# A nanobody interface on a bacterial adenylate cyclase

An arginine projected from one strand of the target, a bacterial adenylate cyclase, placing a positive charge in a site otherwise rich in hydrophobic side chains. A nanobody (VHH) against this site was edited in successive designs, each built on and compared with the best so far, the incumbent. Structures and outcomes alike were computed rather than measured, with each change in binding reflecting a model's assessment of the predicted interface.

Target sequence: MPSNIEIKARLSNPQRQHALAQQLADGPAVIIPQRDTFFPCPQGRLKLREFPGADAPAELILYRRADQPGPKQSEYQILAMPQPEESRAFLSAALGTLRTVRKTRTLYMRGQTRIHLDEVEGLGSFLELEVVLREGQTAADGQAVAEELLRLLEIPADALISGAYADLLAAQAAT

Starting nanobody: QVQLQESGGGLVQPGGSLRLSCAASGTLVWLHNMGWYRQAPGKERELVASIKVDGKLNYAESVEGRFTISRDNVKNTLYLQMNSLKPEDTAMYYCRDESRNSWGQGTQVTVSS

Modelled complex:
């Protein structure tokens, strides 16, 4: 079953995209601070996503086939972890940690699309679109929605990226 | 894989109250637009109430003032408080994660004298 079309881009002038996203949005922005802790995992990519400042569970996220290139449907499993700090300590003690990614996500909702504007510590500013396919829509329909939004948000094709923030941080440290 | 499990339906007299619960797994309800829908026999499924990520609430005209949608972020649960129930509220009630286009199995609400 089709689910989502996801696109990620690097931003050089995020203030412009915030203004455009707010004009396009159905309502006010929602600010979501996040701390992602990545753990060694032979079956894919495993991370714990905590929401600092929110009284909410963490998400334990397992991505299978996380390294597939190009436009893709996400395949993942999520468990809610009611005790985020205890979960992080437990998993870190059991598995060790690979990397921590801290970001502030600003969420704009427009129709079937989540527009994420991320400020990632150590990496800079990014955009992520998540287009949720409605019943009867094909992947091509969702791609068309995403491409129209990229145009309206003034995202050039050469700004598009496929890497995870953790990989980008690792690549940066190697220089 | 989002899973939504409704509970709290049942048989109730006109004027009575019920509280529906929707326990979620594979998603966090506070990060997504969520809604309650219902389908009466011979009718199309219709929106009853929704709560958006920004906290905005919407209600169908037929239930406004009688029903209240809410969520508990810690318990990861969506609720529908239904007061002053009428026979026309009789339906199967469904929880939906609108961001993932995922539906629960439904819980039956029957209002009869």
């Amino acid at each position: 079953m089709p689910s989502n079309i996801e696109i990620k881009a690097r931003l050089s002038n995020p203030q412009r995209q915030h203004a455009l996203a707010q004009q396009l949005a159905d309502g006010p922005a929602v600010i979501i601070p996040q701390r992602d802790t990545f753990f060694p995992c032979p079956q894919g990519r495993l991370k714990l996503r905590e929401f600092p400042g929110a009284d909410a569970p963490a998400e334990l996220i397992l991505y299978r086939r996380a390294d597939q290139p190009g436009p893709k449907q996400s395949e993942y499993q999520i468990l809610a972890m009611p005790q985020p700090e205890e979960s992080r300590a437990f998993l870190s003690a059991a598995l060790g940690t690979l990397r921590t990614v801290r970001k502030t996500r600003t969420l704009y909702m427009r129709g079937q699309t989540r527009i994420h504007l991320d400020e990632v510590e150590g990496l800079g500013s990014f955009l992520e679109l998540e287009v949720v396919l409605r019943e009867g829509q094909t992947a091509a329909d969702g791609q068309a929605v995403a491409e129209e939004l990229l145009r309206l948000l003034e995202i050039p094709a050469d700004a598009l990226i496929s890497g995870a923030y953790a990989d980008l941080l690792a690549a940066q440290a190697a220089t | 894989q989002v899973q939504l499990q409704e509970s709290g339906g049942g048989l109730v007299q006109p004027g009575g109250s019920l509280r529906l619960s929707c326990a979620a797994s594979g998603t966090l309800v506070w990060l997504h637009n969520m809604g309650w829908y219902r389908q009466a026999p011979g009718k199309e499924r219709e929106l009853v109430a929704s709560i958006k990520v920004d906290g905005k609430l919407n209600y169908a005209e037929s239930v406004e003032g009688r029903f209240t949608i809410s969520r508990d972020n810690v318990k990861n649960t969506l609720y529908l408080q239904m007061n002053s129930l009428k026979p026309e509220d009789t339906a199967m009630y469904y929880c939906r994660d609108e961001s993932r286009n995922s539906w629960g199995q439904g819980t039956q609400v029957t209002v009869s004298s």

Residues were numbered sequentially along each chain, without an antibody numbering scheme. In the starting nanobody, Leu28, Trp30 and Leu31 of CDR1 gathered around target Phe51. The target's arginine, Arg114, formed hydrogen bonds with binder His32, Ser99 and the backbone of Leu31. In CDR2, Val53 lay against target Val30 and Leu107, and Asp54 against target Pro28. Framework Val74 met target Asp55, and Arg100 of CDR3 met target Tyr76.

## The CDR2 contact and the other binding loops

The first design combined D54F in CDR2 with E98D in CDR3 and was more likely to bind, by the model. Binder Asp54 had rested only on target Pro28, whereas Phe54 covered target Asp26, Gly27, Pro28 and Met109. An aromatic ring plausibly suited this surface better than a carboxylate near another aspartate. Binder Glu98 had grazed target Val132, and Asp98 made no lasting contact. The contacts pointed to position 54, although neither edit was tested alone. Both were carried forward.

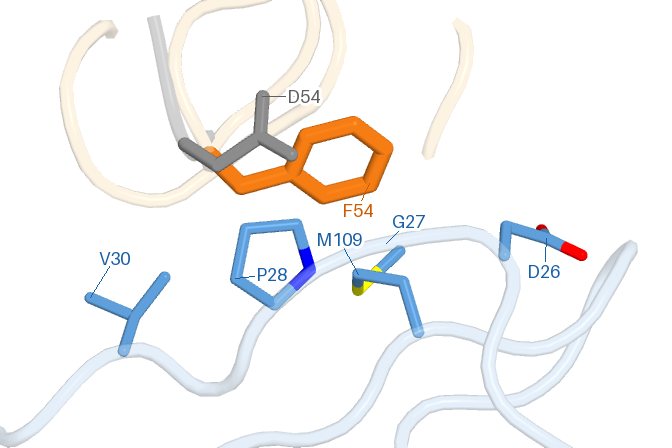
D54F is shown with the old side chain in gray, the new one in orange, and target Asp26, Gly27, Pro28 and Met109 in blue. Here and below, any dashes link polar atoms that lie close in one sampled model; the text follows the consensus of the predictions, so the two can differ.

Pairing L28I in CDR1 with F54T was predicted to be very harmful. In the incumbent, Leu28 fitted against target Phe51, Pro57 and Glu59, and Phe54 covered the target's Pro28 loop. The variant could not be placed reliably, so its contacts were unknown. Branching nearer the backbone at position 28, or losing the ring at 54, could have spoiled the fit.

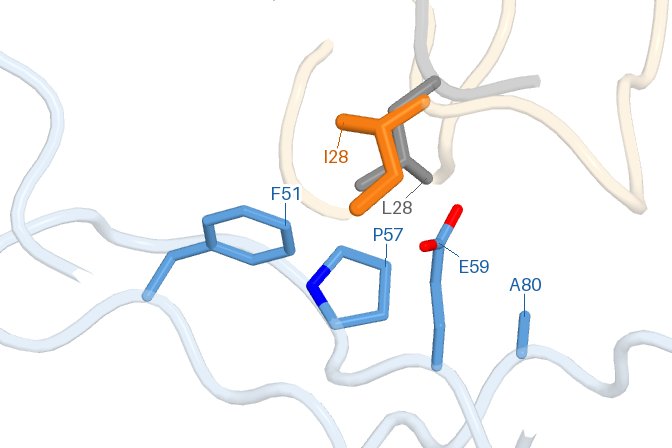
L28I is shown beside target Phe51, Pro57, Glu59 and Ala80.

G26W in CDR1 and R100K in CDR3 were together expected to reduce affinity sharply. Binder Gly26 had only brushed target Ile78, and Arg100 by then made just glancing contact with target Pro2 and Val132. No dependable pose emerged, and such light contacts did not explain so large a loss.

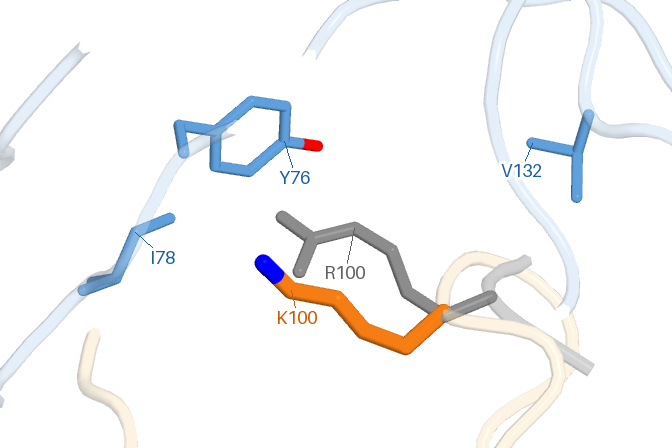
R100K is overlaid on the incumbent's pose near target Tyr76, Ile78 and Val132.

With W30F in CDR1 and N101Q in CDR3, the model judged binding far less likely. Binder Trp30 had lain across target Phe51, Ala54 and Ala56, and Asn101 against target Pro2. Both edits preserved chemical character while altering size, yet the nanobody's position became uncertain, and neither could be singled out.

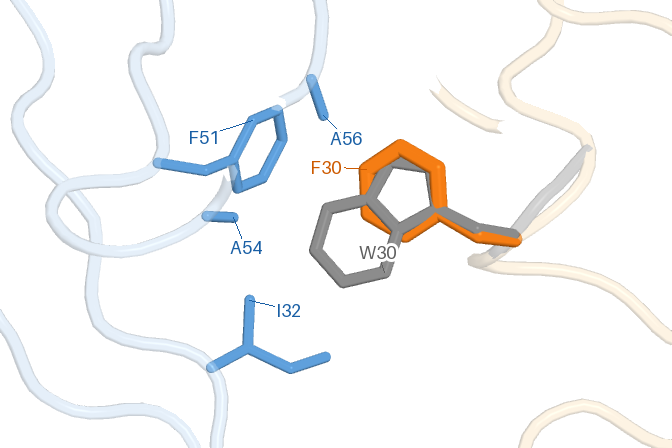
W30F is superimposed on the incumbent's pose among target Ile32, Phe51, Ala54 and Ala56.

A design carrying F54L and N101S was predicted to be strongly harmful. It shrank the binder side chains that had met the target's Pro28 loop and Pro2, respectively, and yielded no trustworthy complex. Leucine kept position 54 hydrophobic, so a flat ring may have mattered there, but the second edit confounded that inference.

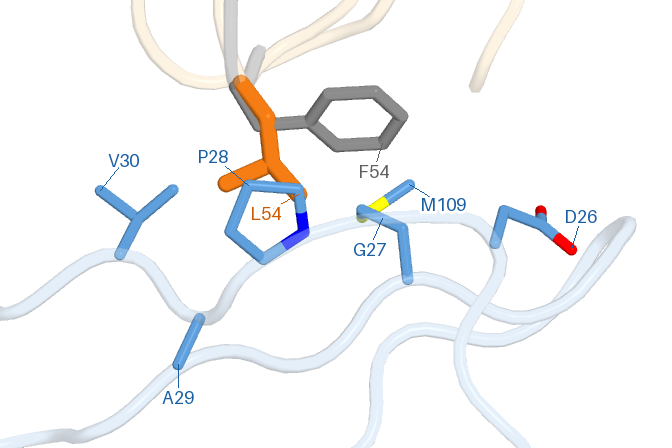
F54L is laid onto the incumbent's pose beside target Asp26 through Val30 and Met109.

L28P with N101Y made the nanobody much less likely to bind, by the model. The edits replaced the binder leucine at target Phe51 and the asparagine at target Pro2, and the new contacts could not be established. Proline restricts the backbone and has less reach than leucine, so it may have distorted CDR1, though the tyrosine could also have contributed.

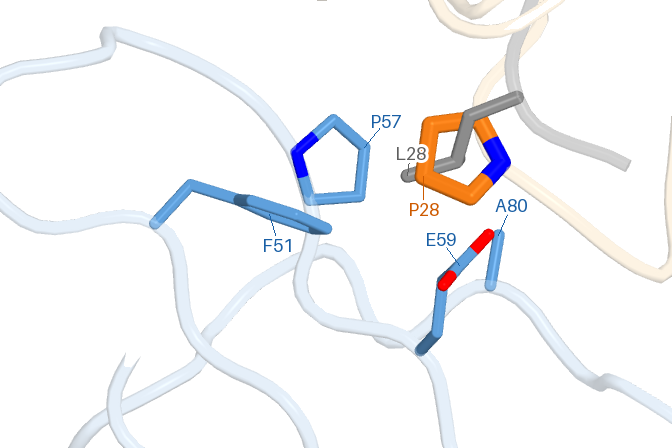
L28P is overlaid on the incumbent's pose with target Phe51, Pro57, Glu59 and Ala80.

## The surface around target Arg114 and Phe51

H32Y in CDR1 and F54W in CDR2 were jointly expected to enhance affinity. Binder His32 had formed a hydrogen bond with target Arg114, and Tyr32 instead lay against it, as aromatic rings often do with arginine. Binder Trp54 covered the same four target residues as Phe54, perhaps more fully. Elsewhere, binder Arg100 settled onto target Val132, while Leu31 lost contact with target Ile32. The edits shared the credit, and this design became the incumbent.

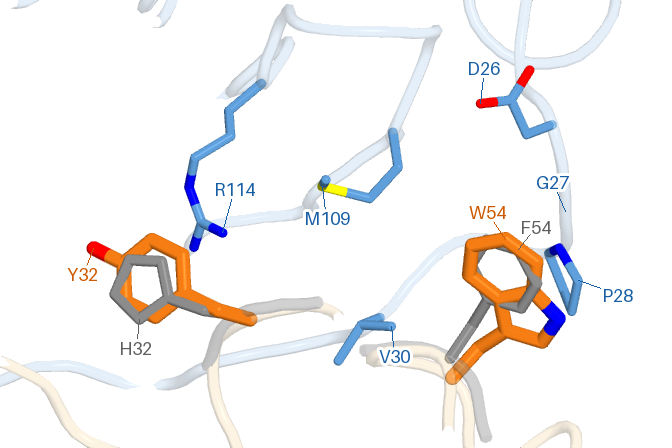
F54W and H32Y are shown with target Asp26, Gly27, Pro28, Met109 and Arg114.

Combining W30F with S99D in CDR3 was predicted to be harmless but no improvement, and the incumbent stood. Binder Phe30 retained the tryptophan's contacts with target Phe51, Ala54 and Ala56. Binder Ser99 had skimmed target Met109 and Val132, whereas Asp99 formed a salt bridge with target Arg114. Binder Leu31 also regained target Ile32. Either both edits mattered little here, or the charge pair offset a cost of the smaller ring.

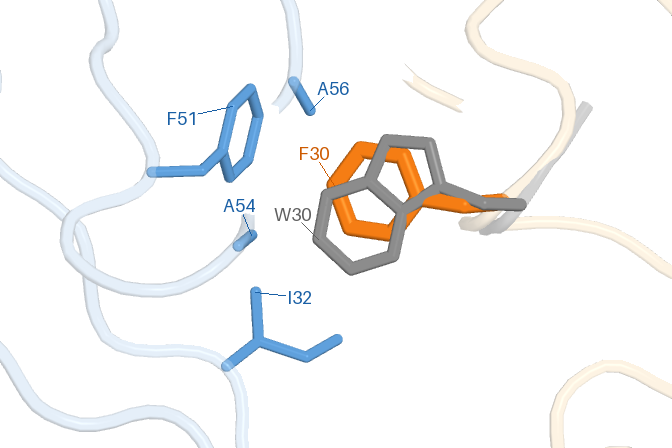
W30F is shown against target Ile32, Phe51, Ala54 and Ala56.

The model rated a design with L28I and R100N less likely to bind. Binder Ile28 kept target Phe51 and Glu59 but lost Pro57, and Asn100 only grazed target Pro2 and Val132, where arginine had rested on Val132. Renewed contact between binder Leu31 and target Ile32 did not compensate. Looser packing at either edited position could have accounted for the decline.

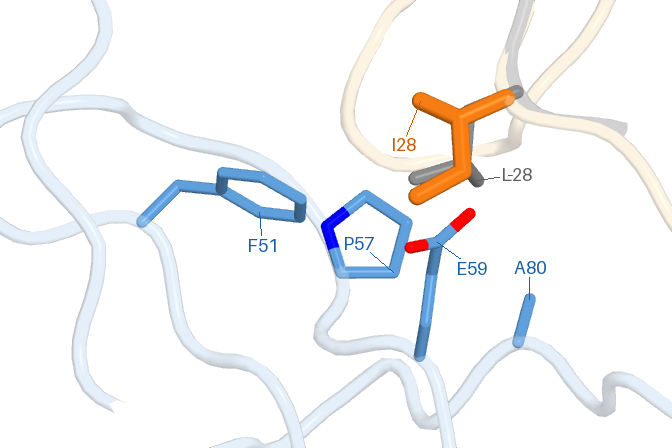
L28I is shown next to target Phe51, Pro57, Glu59 and Ala80.

Y32H together with R100K left expected affinity about the same, and neither edit was kept. Binder His32 scarcely reached target Arg114, while Lys100 exchanged packing on target Val132 for a hydrogen bond with Tyr76 and a salt bridge with Glu130. Binder Leu31 and Val53 picked up target Ile32 and Val30, respectively. These gains may have balanced the loss of the tyrosine, or the tyrosine may have contributed little.

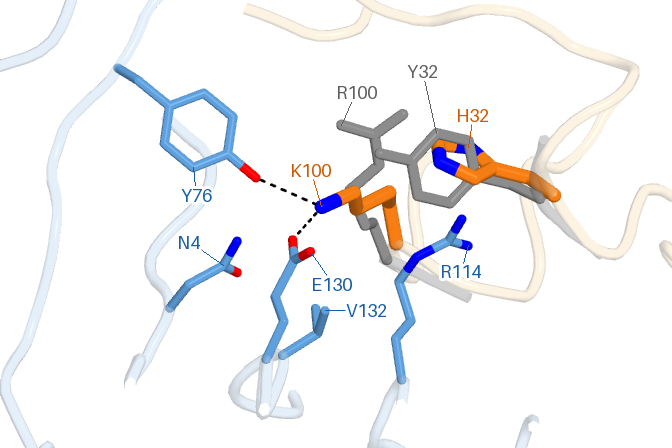
R100K and Y32H are shown with target Tyr76, Arg114, Glu130 and Val132.

Three CDR1 edits, G26R, L28R and L31Y, were collectively predicted to be very harmful. The nanobody shifted, and its Val74 left target Asp55. Binder Arg26 brushed target Met1 and Pro2 instead of Ile78. Binder Arg28 formed a salt bridge with target Glu59 and leaned on Ile78, while binder Tyr31 kept its backbone bond to target Arg114 and added packing and hydrogen bonds with Arg114 and Glu130. Neither position still lay against target Phe51, suggesting that the added polar contacts were a poor exchange for the hydrophobic cluster.

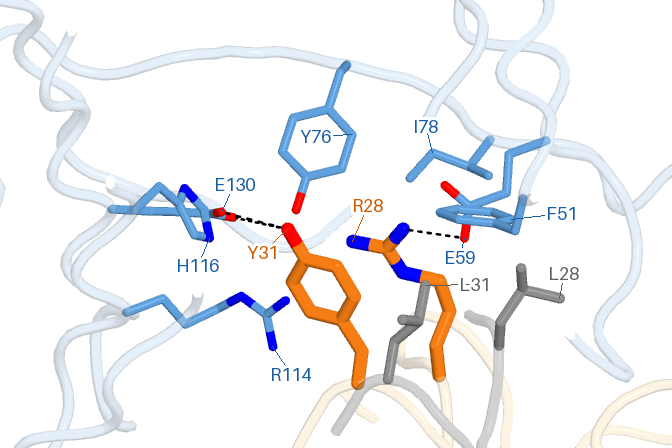
L31Y and L28R are shown among target Phe51, Glu59, Ile78, Arg114 and Glu130.

## CDR3 and the target's Arg134 loop

V29I in CDR1, with S99D and N101E in CDR3, was predicted to be helpful. Binder position 29 had no stable target contact before or after. Binder Asp99 replaced the serine's faint contacts with a salt bridge to target Arg114 and a backbone hydrogen bond with Arg134. Whereas binder Asn101 had hardly reached target Glu135, Glu101 formed a hydrogen bond with its backbone and lay along target Arg134 in a salt bridge. Matching two arginines with two acids was a plausible explanation, although no edit was isolated. All three entered the incumbent.

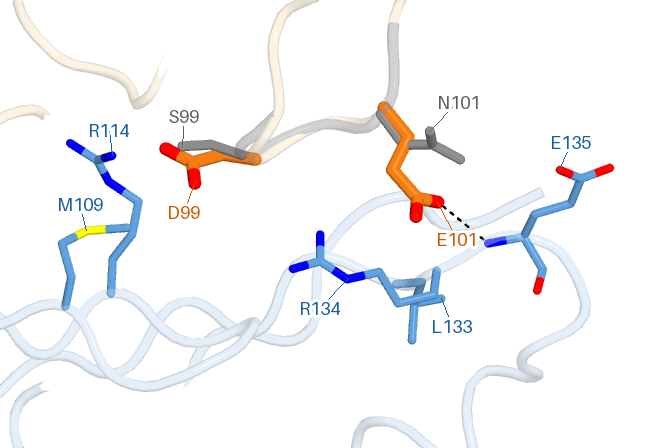
S99D and N101E are shown with target Arg114, Leu133, Arg134 and Glu135.

## CDR1, CDR2 and the target's strands

A large reduction in affinity was expected from the CDR1 edits L28Y and N33L. Binder Leu28 had sat against target Phe51, Pro57 and Glu59, while Asn33 had only just touched target Met109. The model found no convincing arrangement for the variant. Tyrosine may have been too bulky for the leucine's place, or Leu33 may have disturbed the loop.

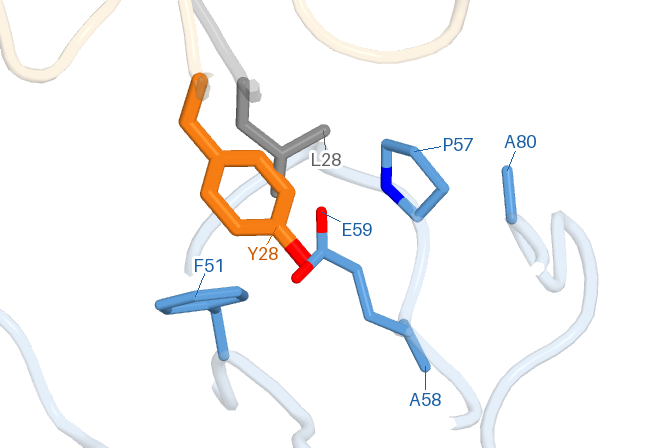
L28Y is shown near target Phe51, Pro57, Ala58 and Glu59.

With G26L and Y32S, the nanobody was about as likely to bind as before, by the model, and the incumbent was retained. In place of glycine's light touch on target Ile78, binder Leu26 formed a backbone-to-backbone hydrogen bond with target Ala80, as did binder Ser25. Binder Thr27 also met target Ile78. However, binder Ser32 made little contact with target Arg114, and Val53 lost target Leu107, so gains and losses may have cancelled.

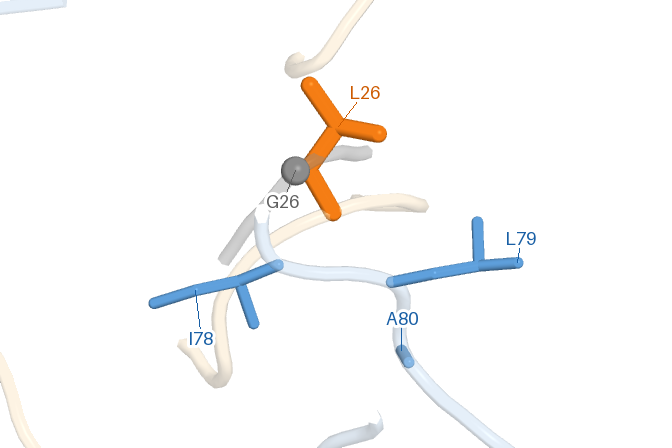
G26L is shown alongside target Ile78, Leu79 and Ala80.

L28F, V53W and R100I, one edit in each CDR, were predicted to be severely harmful as a set. The incumbent's Leu28 had occupied the target's Phe51 patch, its Val53 had met target Leu107 and Met109, and its Arg100 had met target Val132. The variant's placement was too uncertain to assign contacts. Crowding by the larger rings was one possible cause.

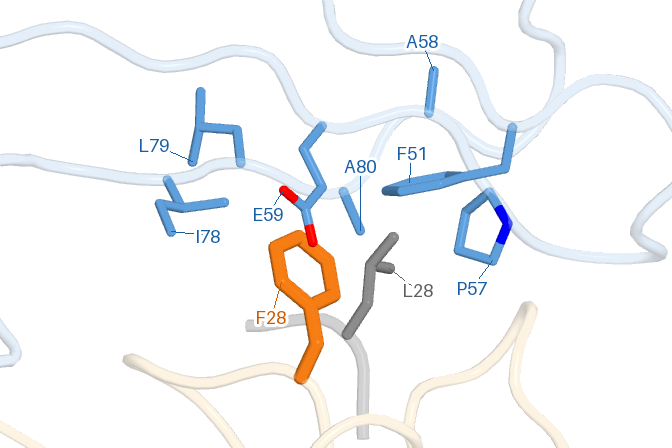
L28F is shown with target Phe51, Pro57, Glu59, Ile78 and Ala80.

The combination of L31G and V53K was expected to reduce affinity greatly. Binder Leu31 had contacted target Ile32 and Phe51 while its backbone bonded to Arg114, and binder Val53 had faced hydrophobic target Leu107 and Met109. No reliable complex was obtained. Removing one nonpolar side chain and putting a charge in place of another could each have undermined the interface.

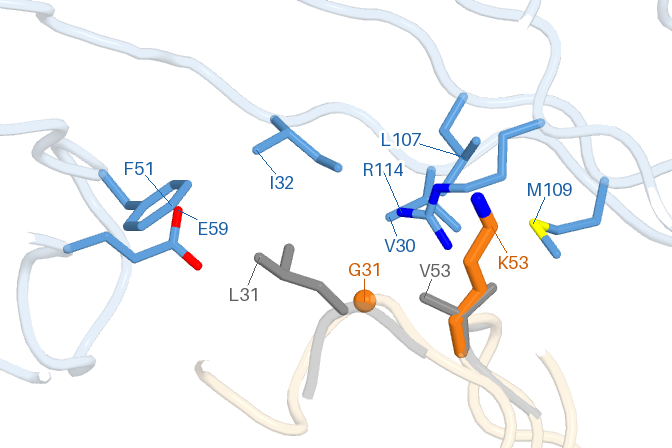
L31G and V53K are overlaid on the incumbent's pose with target Ile32, Phe51, Leu107, Met109 and Arg114.

## The whole interface

The best design was the one that introduced V29I, S99D and N101E, and it also differed from the start by H32Y, D54W and E98D. Its interface was predicted with confidence, and by the model it was far more likely to bind than the starting nanobody.

Final nanobody: QVQLQESGGGLVQPGGSLRLSCAASGTLIWLYNMGWYRQAPGKERELVASIKVWGKLNYAESVEGRFTISRDNVKNTLYLQMNSLKPEDTAMYYCRDDDRESWGQGTQVTVSS

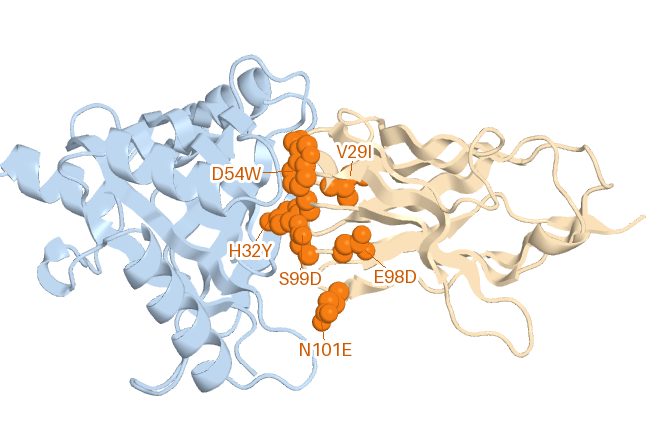
The final complex is shown with the target in pale blue, the binder in pale orange, and side chains that differ from the start as orange spheres.

The predictions favored a hydrophobic core of binder Leu28, Trp30 and Leu31 around target Phe51, with the Leu31 backbone bonded to target Arg114. In CDR2, they favored a small nonpolar residue at 53 and a broad aromatic ring at 54, over target Pro28 and Met109. In CDR3, they favored acids at 99 and 101, facing target Arg114 and Arg134. Binder Tyr32 and Arg100 added packing but appeared replaceable in some combinations, and phenylalanine was tolerated at 30 in one of two settings.

The predictions argued against replacing binder Leu28 or Leu31, removing the ring at 54, or adding bulk or charge at 53, although each warning rested on designs with several edits. New polar contacts accompanied a predicted gain only when the hydrophobic cluster around target Phe51 stayed in place.